# Fitting a nanobody to spore germination protein B3

How does a binder grip a surface where oily side chains lie among charged ones? On spore germination protein B3 from Pelotomaculum propionicicum, the site combines a strand with a helical face of leucine, isoleucine and valine, bordered by glutamate and lysine. All structures and binding effects described here come from prediction, with no laboratory measurement behind them.

Target: MSIDITRSSTEVEPQYDGDSVWFNVNIDLEGDLLEQQSAENILEREVRKAIEEKIAGEVEEKVGIALEKAQREYGVDVFDFGVAFHQKYPGEWKELKGHWDEVFSNAEVNLTVEAHLRRSGLQGRRTAEK

Starting nanobody: QVQLVETGGGLVQAGGSLRLSCAASGNISSLISMGWYRQAPGKQRELVAAILSSGRTFYADSVQGRFTISRDNAKNAVYLQMNSLTPEDTAVYFCNALMLDPENLNRVNDYWGQGTQVTVSS

In silico complex, binder last:
Amino acid sequence: MSIDITRSSTEVEPQYDGDSVWFNVNIDLEGDLLEQQSAENILEREVRKAIEEKIAGEVEEKVGIALEKAQREYGVDVFDFGVAFHQKYPGEWKELKGHWDEVFSNAEVNLTVEAHLRRSGLQGRRTAEK
Amino acid sequence: QVQLVETGGGLVQAGGSLRLSCAASGNISSLISMGWYRQAPGKQRELVAAILSSGRTFYADSVQGRFTISRDNAKNAVYLQMNSLTPEDTAVYFCNALMLDPENLNRVNDYWGQGTQVTVSS
Repeated sequence: MSIDITRSSTEVEPQYDGDSVWFNVNIDLEGDLLEQQSAENILEREVRKAIEEKIAGEVEEKVGIALEKAQREYGVDVFDFGVAFHQKYPGEWKELKGHWDEVFSNAEVNLTVEAHLRRSGLQGRRTAEK
Repeated sequence: QVQLVETGGGLVQAGGSLRLSCAASGNISSLISMGWYRQAPGKQRELVAAILSSGRTFYADSVQGRFTISRDNAKNAVYLQMNSLTPEDTAVYFCNALMLDPENLNRVNDYWGQGTQVTVSS
């Protein structure tokens, strides 16, 4: 059984209340679940949902490891969260940009990952996306 | 790599009971589901029962109320309690595990046991 990820998107939403900076990061993955034999099996729907959850969990874990390294080991905003902050808070950016890596390293990151898989193979057909 | 070891098959009279066991060895951290399929001679393999990583269970209509699937997380094992058996339940029963490949997230791997024969005599 194969998964073909056809789209990946990430939204970084900065938040600032005058004291604290935090980020809401939403990752959405879309793709196709291939090699299914029947579209009408109730177990196939629940298996697809379980696969979506496992994919989301694995991506969340890997992204979480990368964030921990950037915030705690390197102390550097290698993901350019500062670009998103600058766009949303241009005035406040002027005050924080001089020590942005410290702000980034101390910011909380609320990570949400979702995966959505389409069932392909109705009557054996599938869509090639790439 | 995951290996599935099945036990518990055999010959039983109609109305009797059997309990199948399937133990998984190896790393199952990416487990999506475990379950039982069966194949009678000349027929297609069919789902009997499944248990998802969430603990949610599913049964074929033909076995609902007679069969119970359960999982022992400490032993990485799944069980199928089969009650009120009829000759129509005669088949080879296969343990199955479905796992997301942790090294390649665009692949889901099936693992199958060797199968265990269940024969229900009239």

Residues are numbered sequentially along each chain, without an antibody numbering scheme. Every mutation is in the nanobody, and each variant is built on and compared with the incumbent, the best design so far.

Initially, CDR1 meets the target helix around I51, while CDR2 and framework L47 cover the region of target L43 and E46. CDR3 reaches target K54, I55 and E58 and pairs with the target strand at M1 and I3.

## P102L

What happens when this CDR3 proline becomes leucine? The mutation is predicted to stabilize the complex. Proline only grazes target K62, whereas leucine packs against target E58 and hydrogen-bonds to K62 through its backbone. A freer backbone and longer side chain plausibly help, although the bond from binder S30 to E58 is lost. This variant becomes the incumbent.

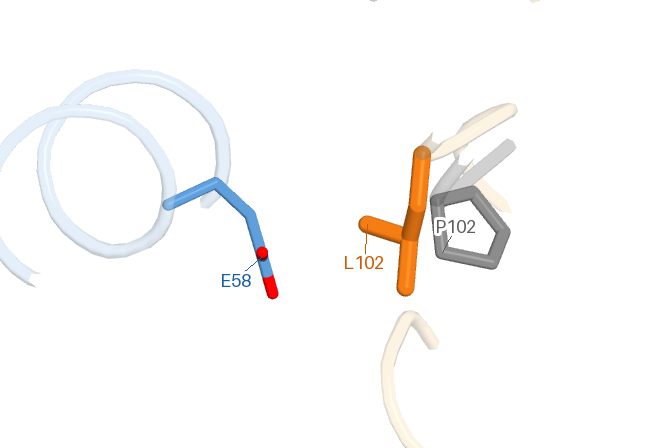
P102L beside target E58, with the old side chain gray, the new one orange and target residues blue. Throughout, dashed lines are the polar contacts of just the one model drawn; the text goes by what most predictions agree on, which may be fewer bonds.

## L31V+I32T+F58D

Can CDR1 and CDR2 accept smaller side chains? Together they are predicted to destabilize the complex severely, and no reliable pose emerges. In the incumbent, I32 rests on target A50, I51 and K54, and F58 on target I42, L43 and E46, while L31 is peripheral. Making two hydrophobic contacts polar probably hurts, but their shares cannot be separated here.

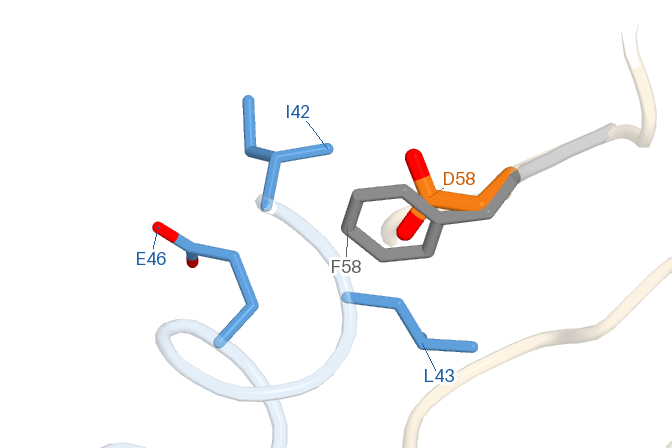
F58D laid onto the earlier pose, with target I42, L43 and E46.

## S30G

Does this CDR1 serine need its side chain? Removing it is predicted to stabilize the complex, so G30 is carried forward. Both residues merely brush target K54, leaving the gain unexplained by contacts; glycine may ease the loop's conformation.

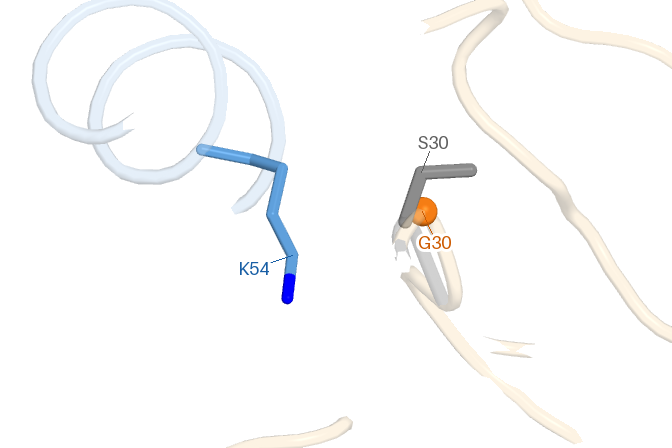
S30G near target K54.

## N104T+R107K+D110Y

How does this remodelled CDR3 fare? The model predicts a more stable complex, and all three mutations join the incumbent. Position 104 has no lasting target contact either way, and K107 gives up arginine's hydrogen bond to target S2. Unlike aspartate, Y110 packs against target M1. A ring against methionine is a plausible benefit, though the gain belongs to the group.

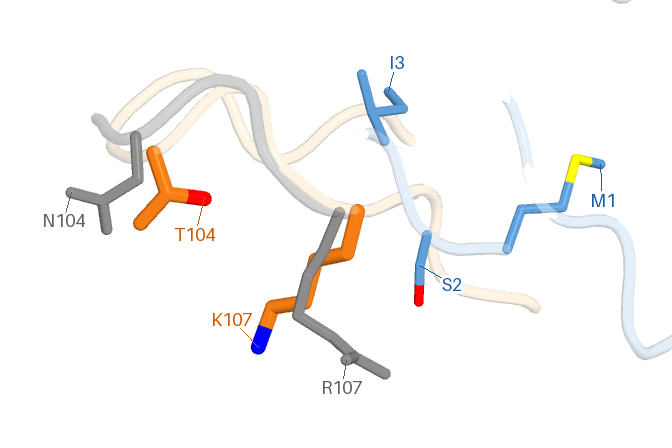
R107K and N104T, with target M1, S2 and I3.

## L100Y

Is there room for tyrosine at this CDR3 position? It is predicted to destabilize the complex. The ring keeps leucine's contacts with target K54 and I55 and adds target I3, but binder L102 loses its backbone bond to target K62. The extra bulk may shift the loop, and L100 stays.

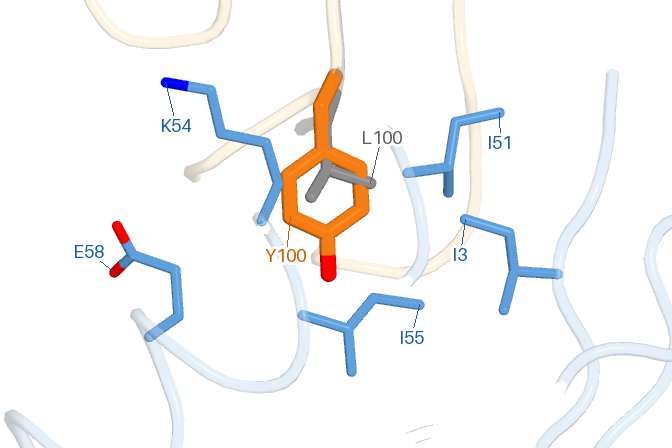
L100Y among target I3, I51, K54, I55 and E58.

## L31F

What does an aromatic ring do in CDR1? Predicted stability is essentially unchanged, so the incumbent stands. Leucine skims target K54, and phenylalanine hydrogen-bonds to it through the backbone, which makes no use of the ring.

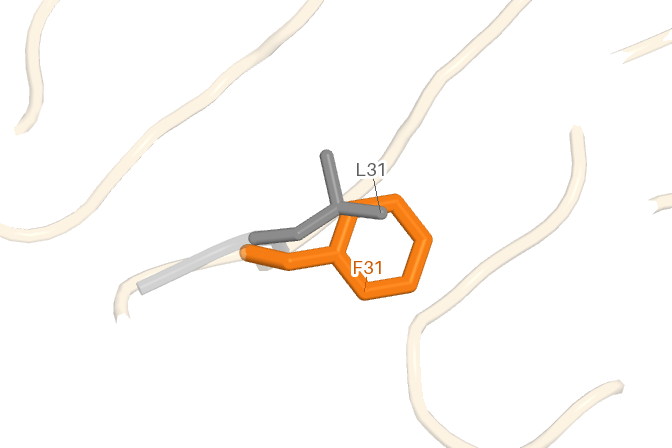
L31F, with no target residue close enough to draw.

## A50V+N106M+V108M

What follows from enlarging one CDR2 and two CDR3 residues? Destabilization is predicted, and the variant is dropped. Both methionines preserve backbone pairing with the target strand, and M108 adds target I3 to its packing. V50 still touches target L43, but binder L47 no longer does, perhaps because valine crowds that spot.

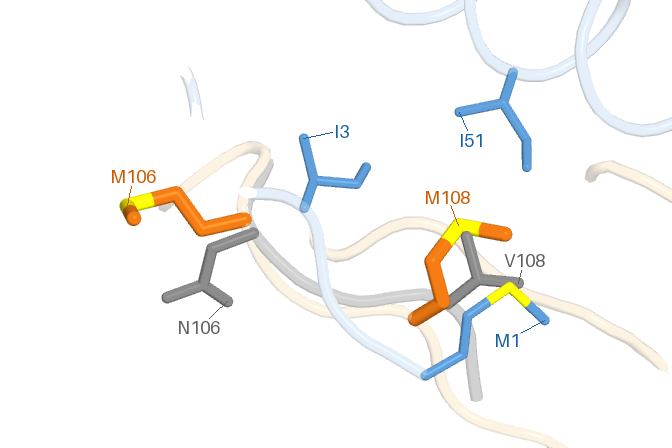
V108M and N106M, with target M1, I3 and I51.

## I32V+L98I+L100M

Are similar hydrophobic residues interchangeable in CDR1 and CDR3? These swaps are predicted to destabilize the complex and are not kept. I98 retains target V47, but V32 loses target A50 and K54, and M100 also loses K54. Thinner coverage of the helix suggests that shape matters alongside hydrophobicity.

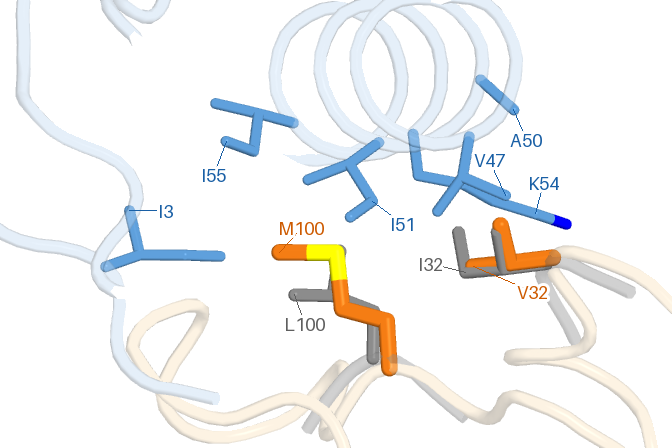
I32V and L100M, with target I3, V47, A50, I51, K54 and I55.

## Y59V+L102F+Y110L

What if CDR2 loses a ring while CDR3 gains one and loses another? The predicted result is a strongly destabilized complex, so the incumbent remains. F102 keeps leucine's contacts and adds target K54, but L110 loses target M1 and V59 loses a faint touch on target I42. Uncovering M1 or crowding position 102 could each contribute.

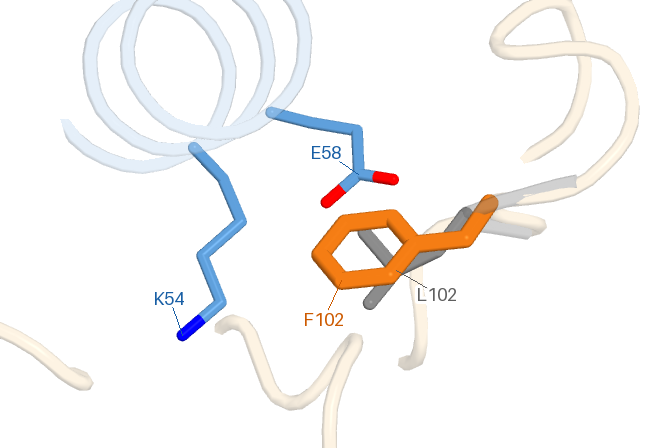
L102F beside target K54 and E58.

## I32T

How does threonine alone fare at this CDR1 position? It is predicted to destabilize the complex drastically, with no trustworthy pose, and is rejected. Threonine is shorter than isoleucine and would bring a hydroxyl to the nonpolar surface around target A50 and I51. This mutation could by itself account for the collapse of L31V+I32T+F58D.

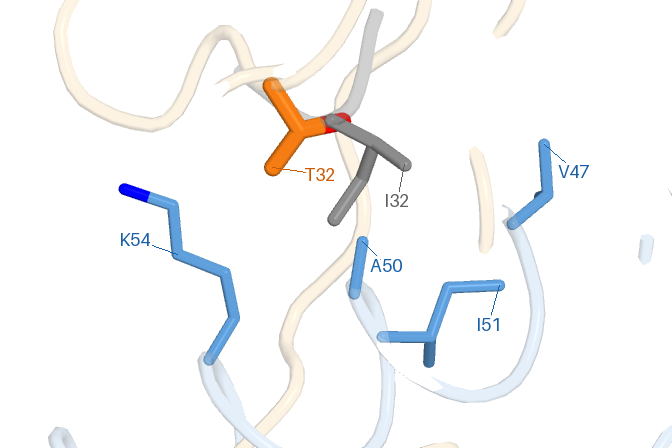
I32T laid onto the earlier pose, with target V47, A50, I51 and K54.

## A50L+F58I+L102E

What comes of reshaping CDR2 and adding an acid to CDR3? The combination is predicted to destabilize the complex and is set aside. Binder L50 and I58 both lose close packing on target L43. E102 keeps leucine's contacts but puts a negative charge beside target E58. These likely costs seem to outweigh new packing by binder L52 and L98.

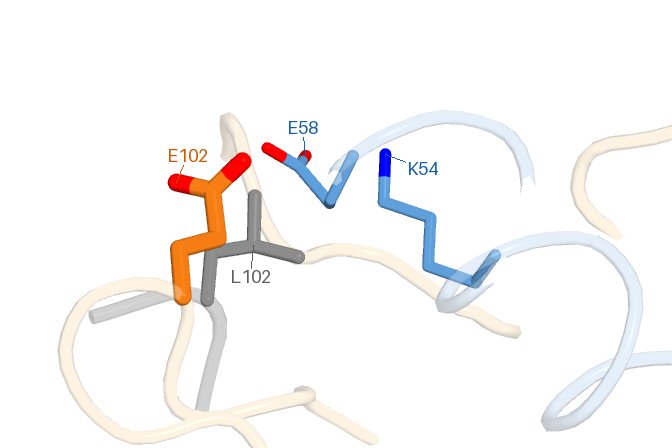
L102E near target K54 and E58.

## F58Y

Does a hydroxyl on this CDR2 ring matter? The complex is predicted to be about as stable as before, and F58 stays. The ring keeps target L43 and trades target E46 for I42, while binder A50 loses L43. The exchanges appear to balance.

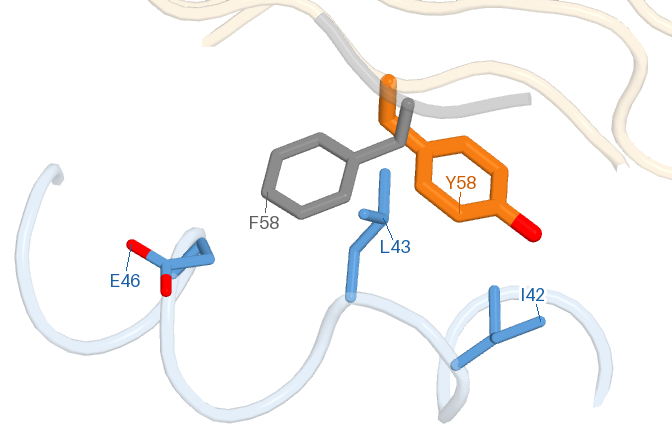
F58Y with target I42, L43 and E46.

## N106Y+K107M+Y110T

How does the end of CDR3 respond to these substitutions? A less stable complex is predicted, leaving the incumbent in place. Y106 preserves the backbone bond to target I3, and M107 gains packing on target S2. T110, however, loses target M1, a possible cost even though binder L98 now touches it.

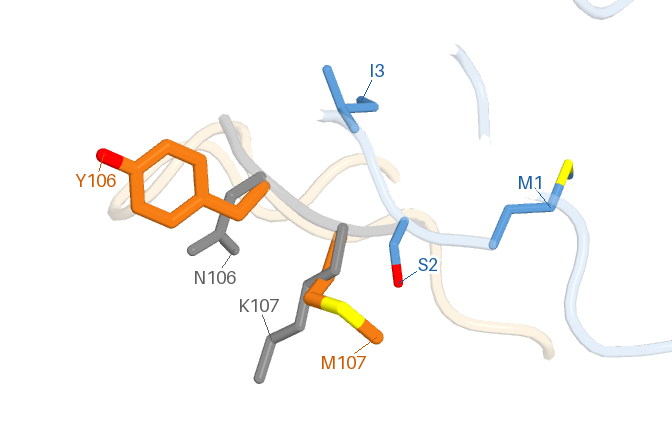
N106Y and K107M, with target M1, S2 and I3.

## S29D+L102Y+Y110F

What do an acid in CDR1 and two aromatic swaps in CDR3 achieve? They are predicted to destabilize the complex sharply and are discarded. D29 keeps the backbone bond to target K54, and F110 still covers target M1. Y102 stays on target E58 but loses the bond to K62. Both variants with a ring at 102 fare poorly, though neither isolates it.

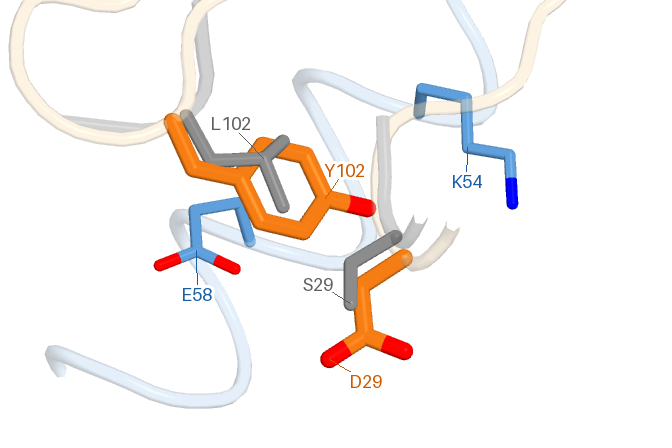
L102Y and S29D near target K54 and E58.

## A50Y+L52R+Y110R

Do tyrosine and arginine suit CDR2, with another arginine in CDR3? The set is predicted to destabilize the complex and is not adopted. Y50 shifts from target L43 to hydrogen-bond with E46, and R52 forms salt bridges with target E46 and E53. Meanwhile binder R56 loses its bridge to E46, F58 leaves L43, and position 110 leaves target M1. The new polar contacts apparently fail to repay these losses.

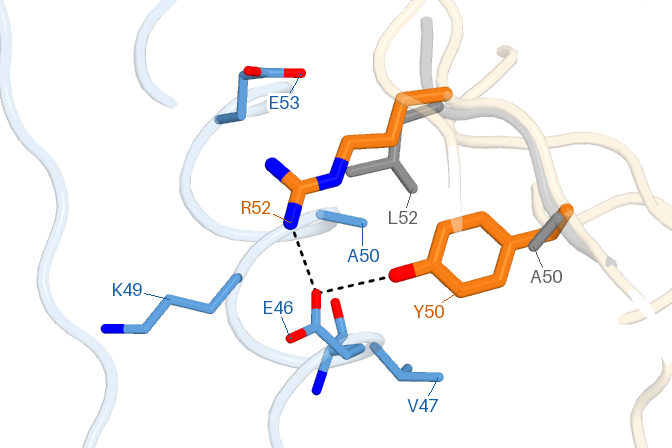
L52R and A50Y, with the old binder laid onto the new pose and target E46, V47, K49, A50 and E53 drawn.

## Y59D

Can this CDR2 tyrosine become an acid? Little change in stability is predicted, and the incumbent is retained. Tyrosine only grazes target I42 and aspartate makes no lasting contact, so the position seems peripheral.

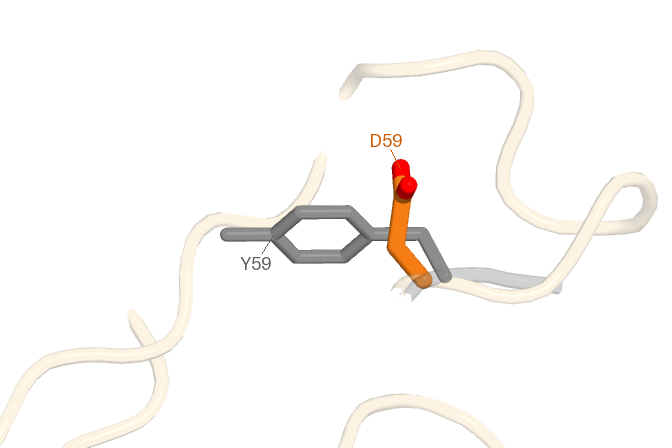
Y59D, with no target residue near enough to show.

## What the target asks of a binder

The best design carries S30G+P102L+N104T+R107K+D110Y. It is predicted to form a far more stable complex than the starting nanobody, with moderate confidence in the interface.

Final nanobody: QVQLVETGGGLVQAGGSLRLSCAASGNISGLISMGWYRQAPGKQRELVAAILSSGRTFYADSVQGRFTISRDNAKNAVYLQMNSLTPEDTAVYFCNALMLDLETLNKVNYYWGQGTQVTVSS

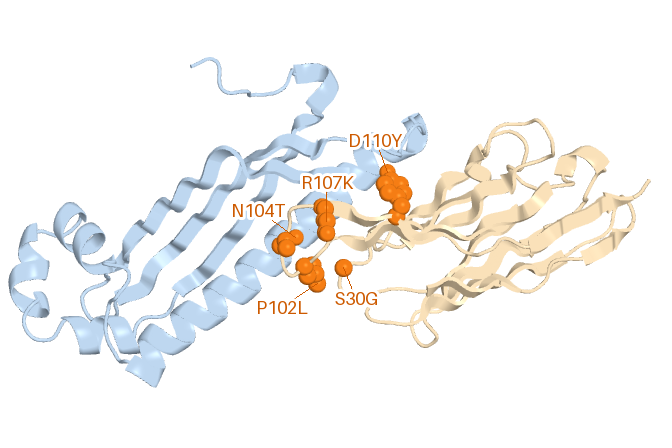
The final complex, with the target pale blue, the binder pale orange and side chains that differ from the start as orange spheres.

The predictions favor closely fitted aliphatic residues along the target helix: I32 on A50 and I51, L98 on V47, L100 on K54 and I55, and L102 on E58 with a backbone bond to K62. Glycine is preferred at binder position 30.

Around target L43, they favor binder L47, a small residue at 50 and a ring at 58, with R56 bridging to target E46. At the target strand, the best design pairs backbone through positions 106 and 108 and lays Y110 against M1.

The clearest substitutions to avoid are threonine at 32 and tyrosine at 100. Grouped mutations also argue, less firmly, against rings or an acid at 102, bulk at 50, and trading hydrophobic cover for salt bridges.